Researcher: The target is UPF0102 protein CL609_01820, from Chloroflexota: MGFLQKHELGRWGEQTANDFLAQQGVKILAKNYRSRYGEIDLIGWDGDSLVFFEVKTRQSLHFGSPDQAVAGDKIKHIINTALIYISTYYHQEPLWRIDIISINRNPKSNSYDVQWIKNAAA

The starting nanobody is: AVQLQASGGGFVQPGGSLRLSCAASGFTFSDASMGWFRQAPGKEREFVSSINSDGSRTNYADSVKGRFTISRDNSKNTVYLQMNSLRAEDTATYYCAKVDKLGPTLSRLYWGQGTQVTVSS

In silico complex, binder last:
């Protein structure tokens, strides 16, 4: 399979992040949760912490560290959407954070690099 | 090069059993975490099971817990998935995967070739 189109790459990246996180022991609760402020790609329990994941996916022919950056406006939208999720499903606010999953897909390989940056909203 | 070859799939009736194998080469198998994932046509790929390097920790998706057992034989560079009490919902292509830790925050995942499991009356 060669280079993916933009929307296909996004779906692949979200599935790949889900697979990686599940393999790491994260209990996935929701995918593509939407609010009036935006969308959160994945939500799950990492031990005792409720985690809201932003998934970034790139593709290139060479392995390297995935891009870690999240734009400032987007981080605010993720925070607001996370707060709506918490208020909707929990009486008492749990311990929670926002993490980034950055994935670099190599279209010529059956492998990919995943970077898990914890507590990325700080 | 990392090679992951899944085998052991086939046709089976509901309630039946299959044992999948994944032969691994091109890396130090005893250092690696391994897993099984599956994908049915038209559905997203989903996690099935994982096992750490010495086999002391295993994880299972809720949908297979109590029916499937992951194991590994480090002397044969092979990971197994014993599938019992098979259901139509278990029909999928099953893939073996390897996870390398390259640094504190960085992992590299490798996906093998899949094997087809079909559960049908």

Modeller: All structures and binding effects here are computed rather than measured, so they may be mistaken.

Researcher: Numbering each chain sequentially, what does Ser107 to Asp do in the binder's CDR3?

Modeller: Predicted binding is much weaker. Ser107 rests against target Phe20 and shares a backbone hydrogen bond with target Val114. With Asp, no reliable pose emerges, perhaps because a charge is poorly tolerated beside these hydrophobic residues. The starting design remains the template, the best so far.

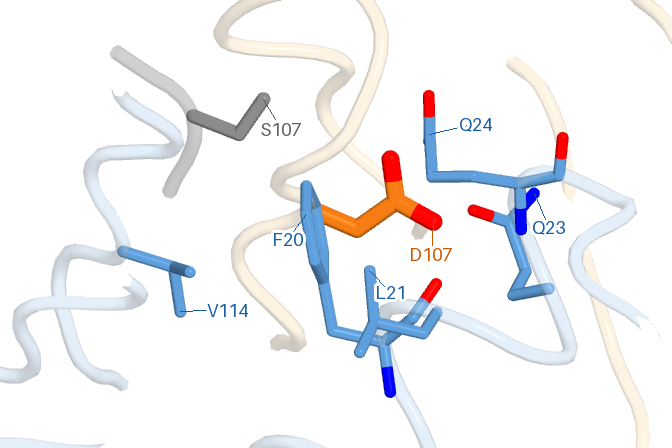
Ser107 to Asp is overlaid on the template's pose, with the old side chain gray, the new one orange and target residues, including Phe20 and Val114, blue. Dashes in these pictures mark polar contacts in a single prediction; only those that persist from model to model count as bonds in the text.

Researcher: What about Ser107 to Gly?

Modeller: It is expected to hurt badly, and the binder cannot be placed with confidence. Glycine removes the side chain that meets target Phe20, and its flexibility may loosen the backbone pairing.

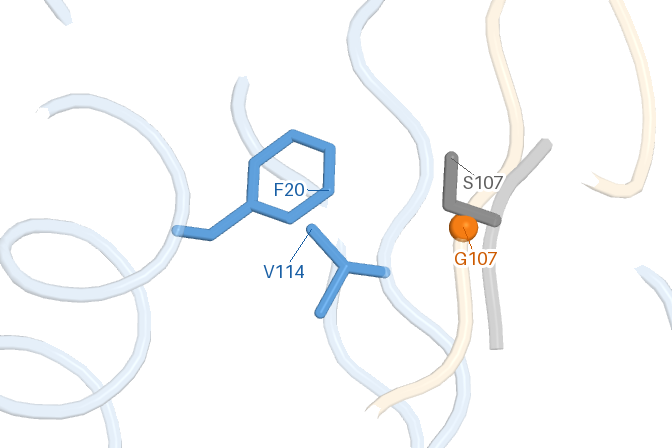
Ser107 to Gly is shown beside target Phe20 and Val114.

Researcher: How does Leu109 to Tyr fare, also in CDR3?

Modeller: It is inferior by the score. Like Leu, Tyr touches target Phe20, Tyr112 and Val114 and bonds to the Tyr112 backbone. It adds a hydrogen bond to target Gln23, and binder Glu44 and Leu106 gain contacts. However, binder Val99, Thr105 and Ser107 lose their packing against target Gln23, Ile117 and Phe20, respectively, suggesting that the larger ring unsettles the loop.

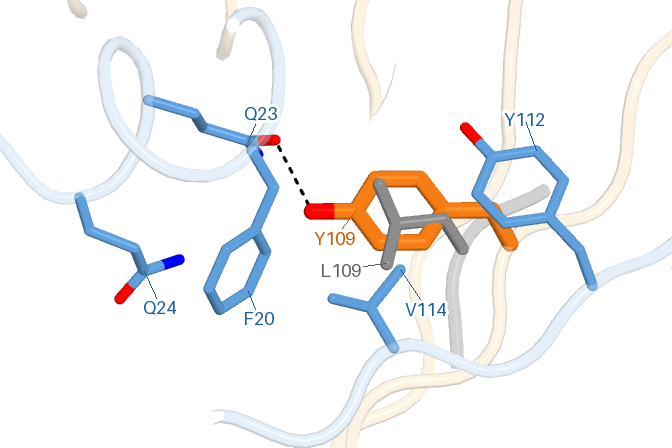
Leu109 to Tyr is shown with target Phe20, Gln23, Tyr112 and Val114.

Researcher: And Ser107 to Phe?

Modeller: The modelled interaction gets far weaker, with no dependable pose. A ring could in principle stack on target Phe20, but there may be too little room where serine sits.

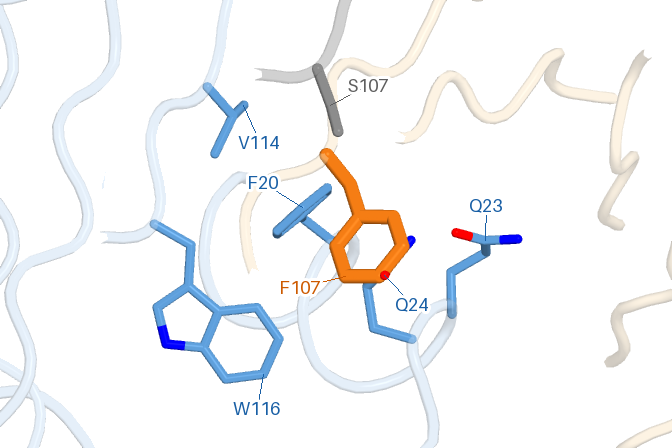
Ser107 to Phe is overlaid on the template's pose near target Phe20, Val114 and Trp116.

Researcher: This round pairs Ser33 to Phe in CDR1 with Arg108 to Ile in CDR3. What happens?

Modeller: Together they are predicted to diminish binding sharply. Ser33 only grazes target Gln23, whereas Arg108 lies against target Phe63 and forms a salt bridge with target Asp113. Ile cannot supply that charge, but the variant's pose is uncertain and neither mutation can be blamed alone.

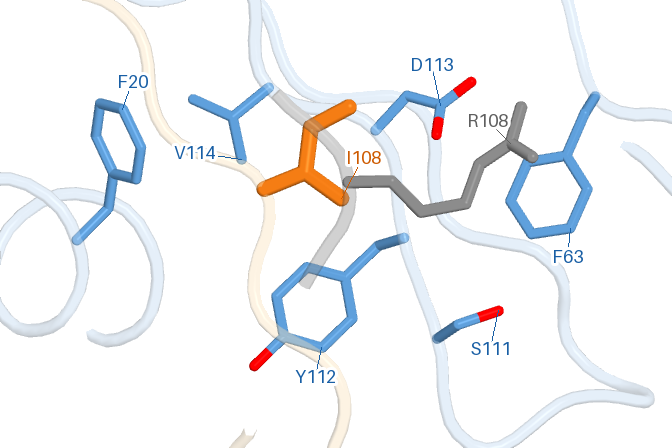
Arg108 to Ile is overlaid on the template's pose near target Phe63 and Asp113.

Researcher: What does Leu106 to Phe do in CDR3?

Modeller: Predicted binding is weaker. Phe keeps leucine's contact with target Gln115 and also reaches target Ser65 and Pro66, but binder Trp111 loses its hydrogen bond to target Tyr112. The extra surface may come at the cost of fit elsewhere.

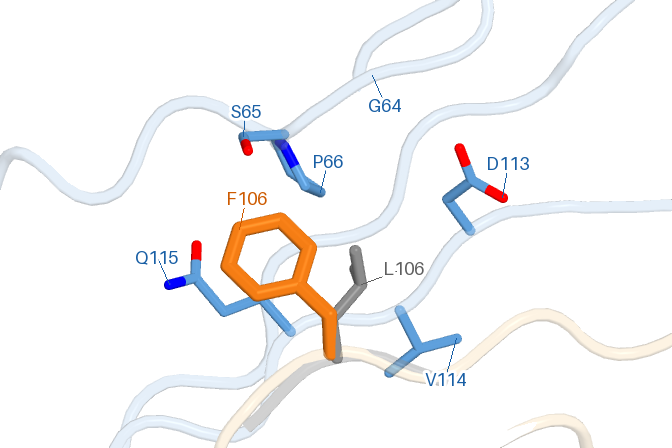
Leu106 to Phe is shown with target Ser65, Pro66 and Gln115.

Researcher: And Arg108 to Trp?

Modeller: That is far inferior by the score and yields no trustworthy pose. Trp offers a broad surface for target Phe63 but no charge for target Asp113, so a missing salt bridge and added bulk are both plausible causes.

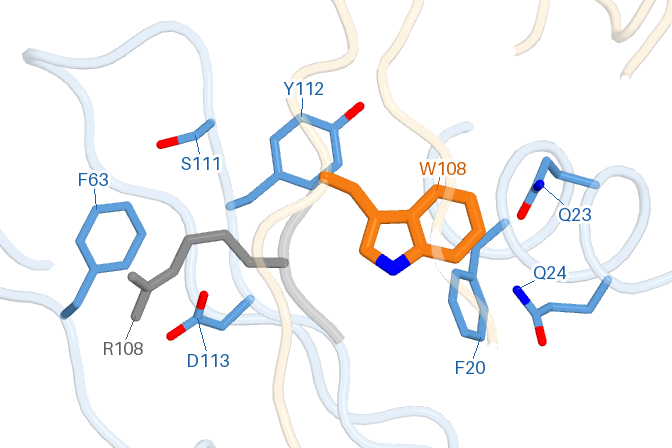
Arg108 to Trp is overlaid on the template's pose near target Phe63 and Asp113.

Researcher: How about Ser107 to Ala?

Modeller: It is expected to hurt greatly. Ala lacks only serine's hydroxyl, yet the binder's placement becomes uncertain. Taken with Asp, Gly and Phe, this suggests that both small size and the hydroxyl matter, although serine's contacts with target Phe20 and Val114 do not reveal the hydroxyl's role.

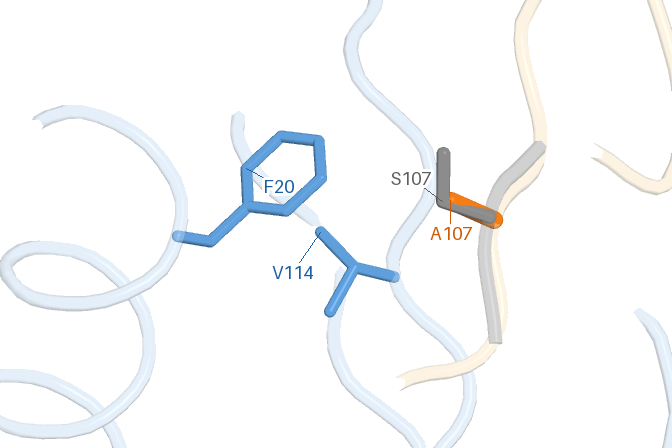
Ser107 to Ala is shown beside target Phe20 and Val114.

Researcher: What comes of Arg108 to Leu with Tyr110 to Leu, both in CDR3?

Modeller: The modelled interaction gets much weaker, leaving no convincing pose. The pair removes the charge facing target Asp113 and the ring resting on target Ser111. Either loss could contribute.

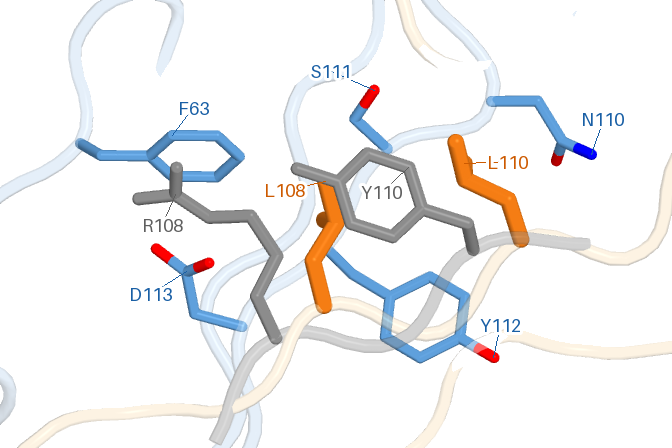
Arg108 to Leu and Tyr110 to Leu are shown with target Phe63, Ser111 and Asp113.

Researcher: And Leu102 to Tyr with Arg108 to Tyr, in the same loop?

Modeller: Predicted binding is far weaker, again without a reliable pose. Leu102 only brushes target Asp113, so losing Arg108's salt bridge to that residue seems the likelier cause, though this round cannot separate them.

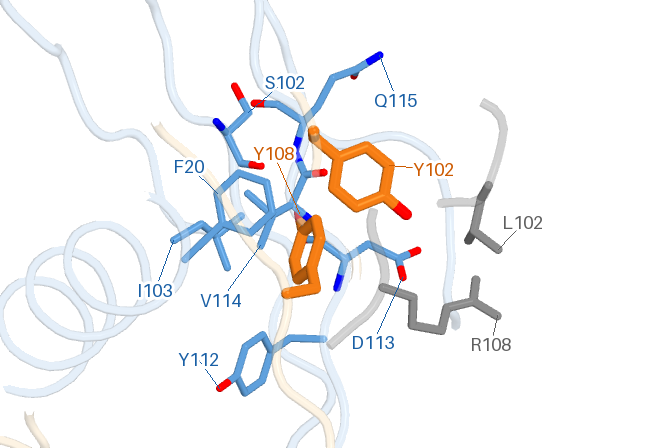
Leu102 to Tyr and Arg108 to Tyr are overlaid on the template's pose near target Tyr112, Asp113 and Val114.

Researcher: What does Ser30 to Arg do in CDR1?

Modeller: It is predicted to boost binding, and it joins the template. Neither Ser nor Arg makes a lasting target contact here, and binder Thr105 loses its packing against target Ile117, so the contacts do not explain the gain.

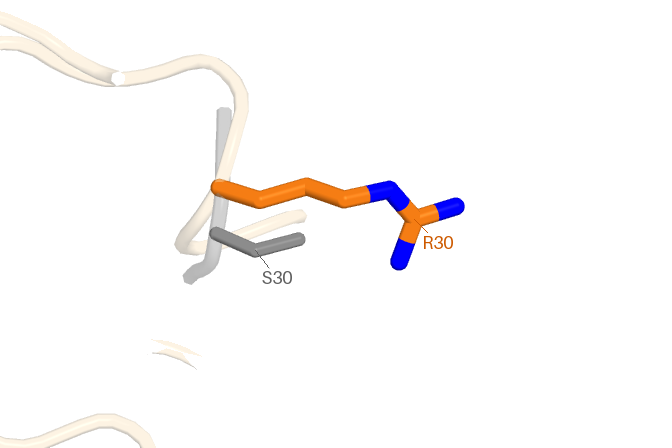
Ser30 to Arg is shown, with no target residue close enough to draw.

Researcher: On that template, how does Arg108 to Lys fare?

Modeller: It is inferior by the score, so Arg stays. Lys keeps the salt bridge to target Asp113 and the contact Arg now makes with target Ser111, while binder Thr105 regains target Ile117. But Lys loses target Phe63. Arginine's flat guanidinium group probably suits that ring better, supplying packing as well as charge.

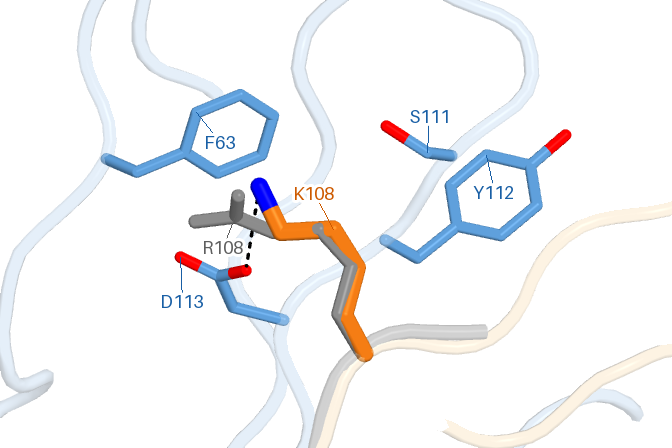
Arg108 to Lys is shown with target Phe63, Ser111 and Asp113.

Researcher: What about Met34 to Tyr in CDR1 with Ser56 to Gly in CDR2?

Modeller: Predicted binding is much stronger, and both mutations enter the template. Before and after, residue 34 only skims target Gln23 and residue 56 has no persistent contact. Binder Ser33 gains a backbone hydrogen bond to target Gln23, while binder Leu109 loses its packing against target Phe20, Tyr112 and Val114. The binder may settle differently, but neither mutation can be credited alone.

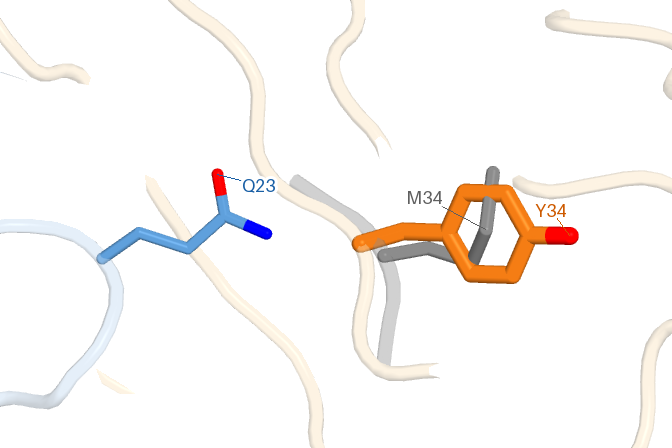
Met34 to Tyr is shown near target Gln23.

Researcher: And Thr105 to Leu with Arg108 to Ile, in CDR3?

Modeller: The pair is expected to hurt severely, and no pose is dependable. Thr105 pairs its backbone with target Trp116 and touches target Ile117. Leu might disturb that, but every round removing the positive charge at 108 fares badly, so Ile could be enough.

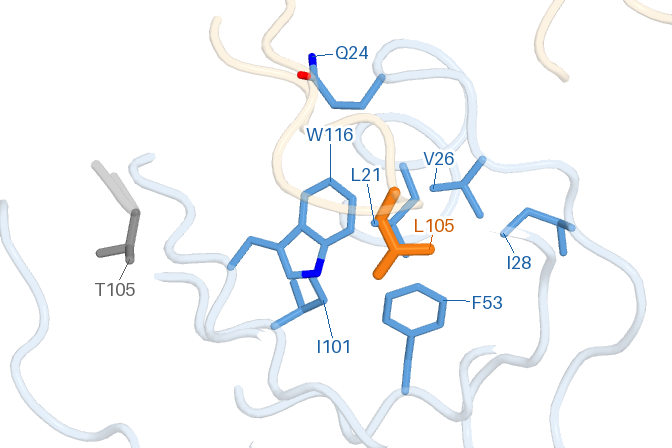
Thr105 to Leu is overlaid on the template's pose near target Leu21, Val26 and Trp116.

Researcher: What does Lys101 to Arg do in CDR3?

Modeller: The modelled interaction gets far weaker, so Lys stays. Neither side chain holds a steady target contact, yet binder Ser33 and Arg45 lose backbone hydrogen bonds to target Gln23 and Gln15, respectively, and binder Leu106 leaves target Gln115. The effect seems indirect, perhaps through loop shape.

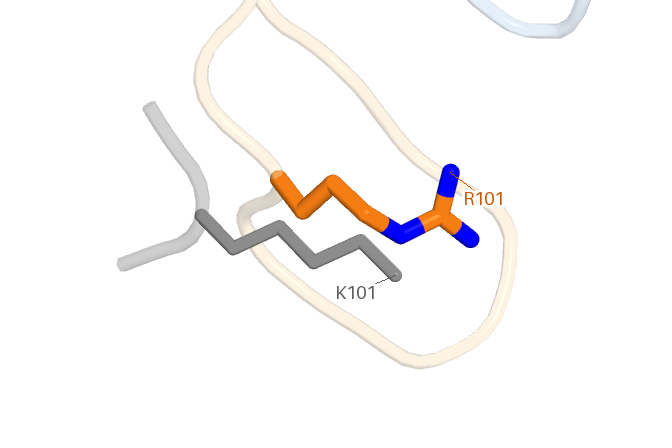
Lys101 to Arg is shown with the old binder overlaid on the new pose and no target residue close enough to draw.

Researcher: Which design is best overall?

Modeller: The one carrying Ser30 to Arg, Met34 to Tyr and Ser56 to Gly, which is far superior to the start by the score and has a confidently predicted interface: AVQLQASGGGFVQPGGSLRLSCAASGFTFRDASYGWFRQAPGKEREFVSSINSDGGRTNYADSVKGRFTISRDNSKNTVYLQMNSLRAEDTATYYCAKVDKLGPTLSRLYWGQGTQVTVSS

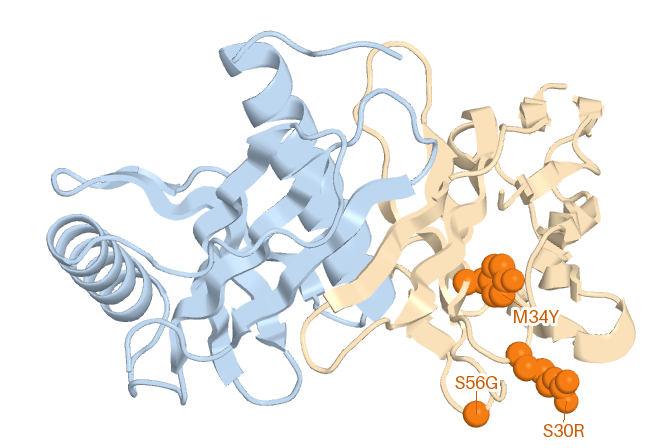
The final complex shows the target in pale blue and the binder in pale orange, with mutated side chains as orange spheres.

Researcher: What does this target want from a binder?

Modeller: The predictions favor a CDR3 that pairs with the target's strand, backbone to backbone, through binder Thr105, Ser107 and Leu109 and target Trp116, Val114 and Tyr112. They prefer small, polar serine at 107 and arginine at 108, which reaches both target Asp113 and Phe63.

The framework contributes too. Aromatic binder residues Phe37, Phe47 and Trp111 cover the target helix around Asp19 to Gln23, and binder Glu44, Arg45 and Asp62 form salt bridges with target Lys31, Asp19 and Lys27, though no round tests these positions.

The predictions also favor keeping binder Arg30 and the Tyr34 and Gly56 pair, despite little or no direct contact. They argue against replacing Ser107, removing the charge at 108, swapping Lys101 for Arg, or enlarging Leu106 to Phe or Leu109 to Tyr, even where that adds contacts.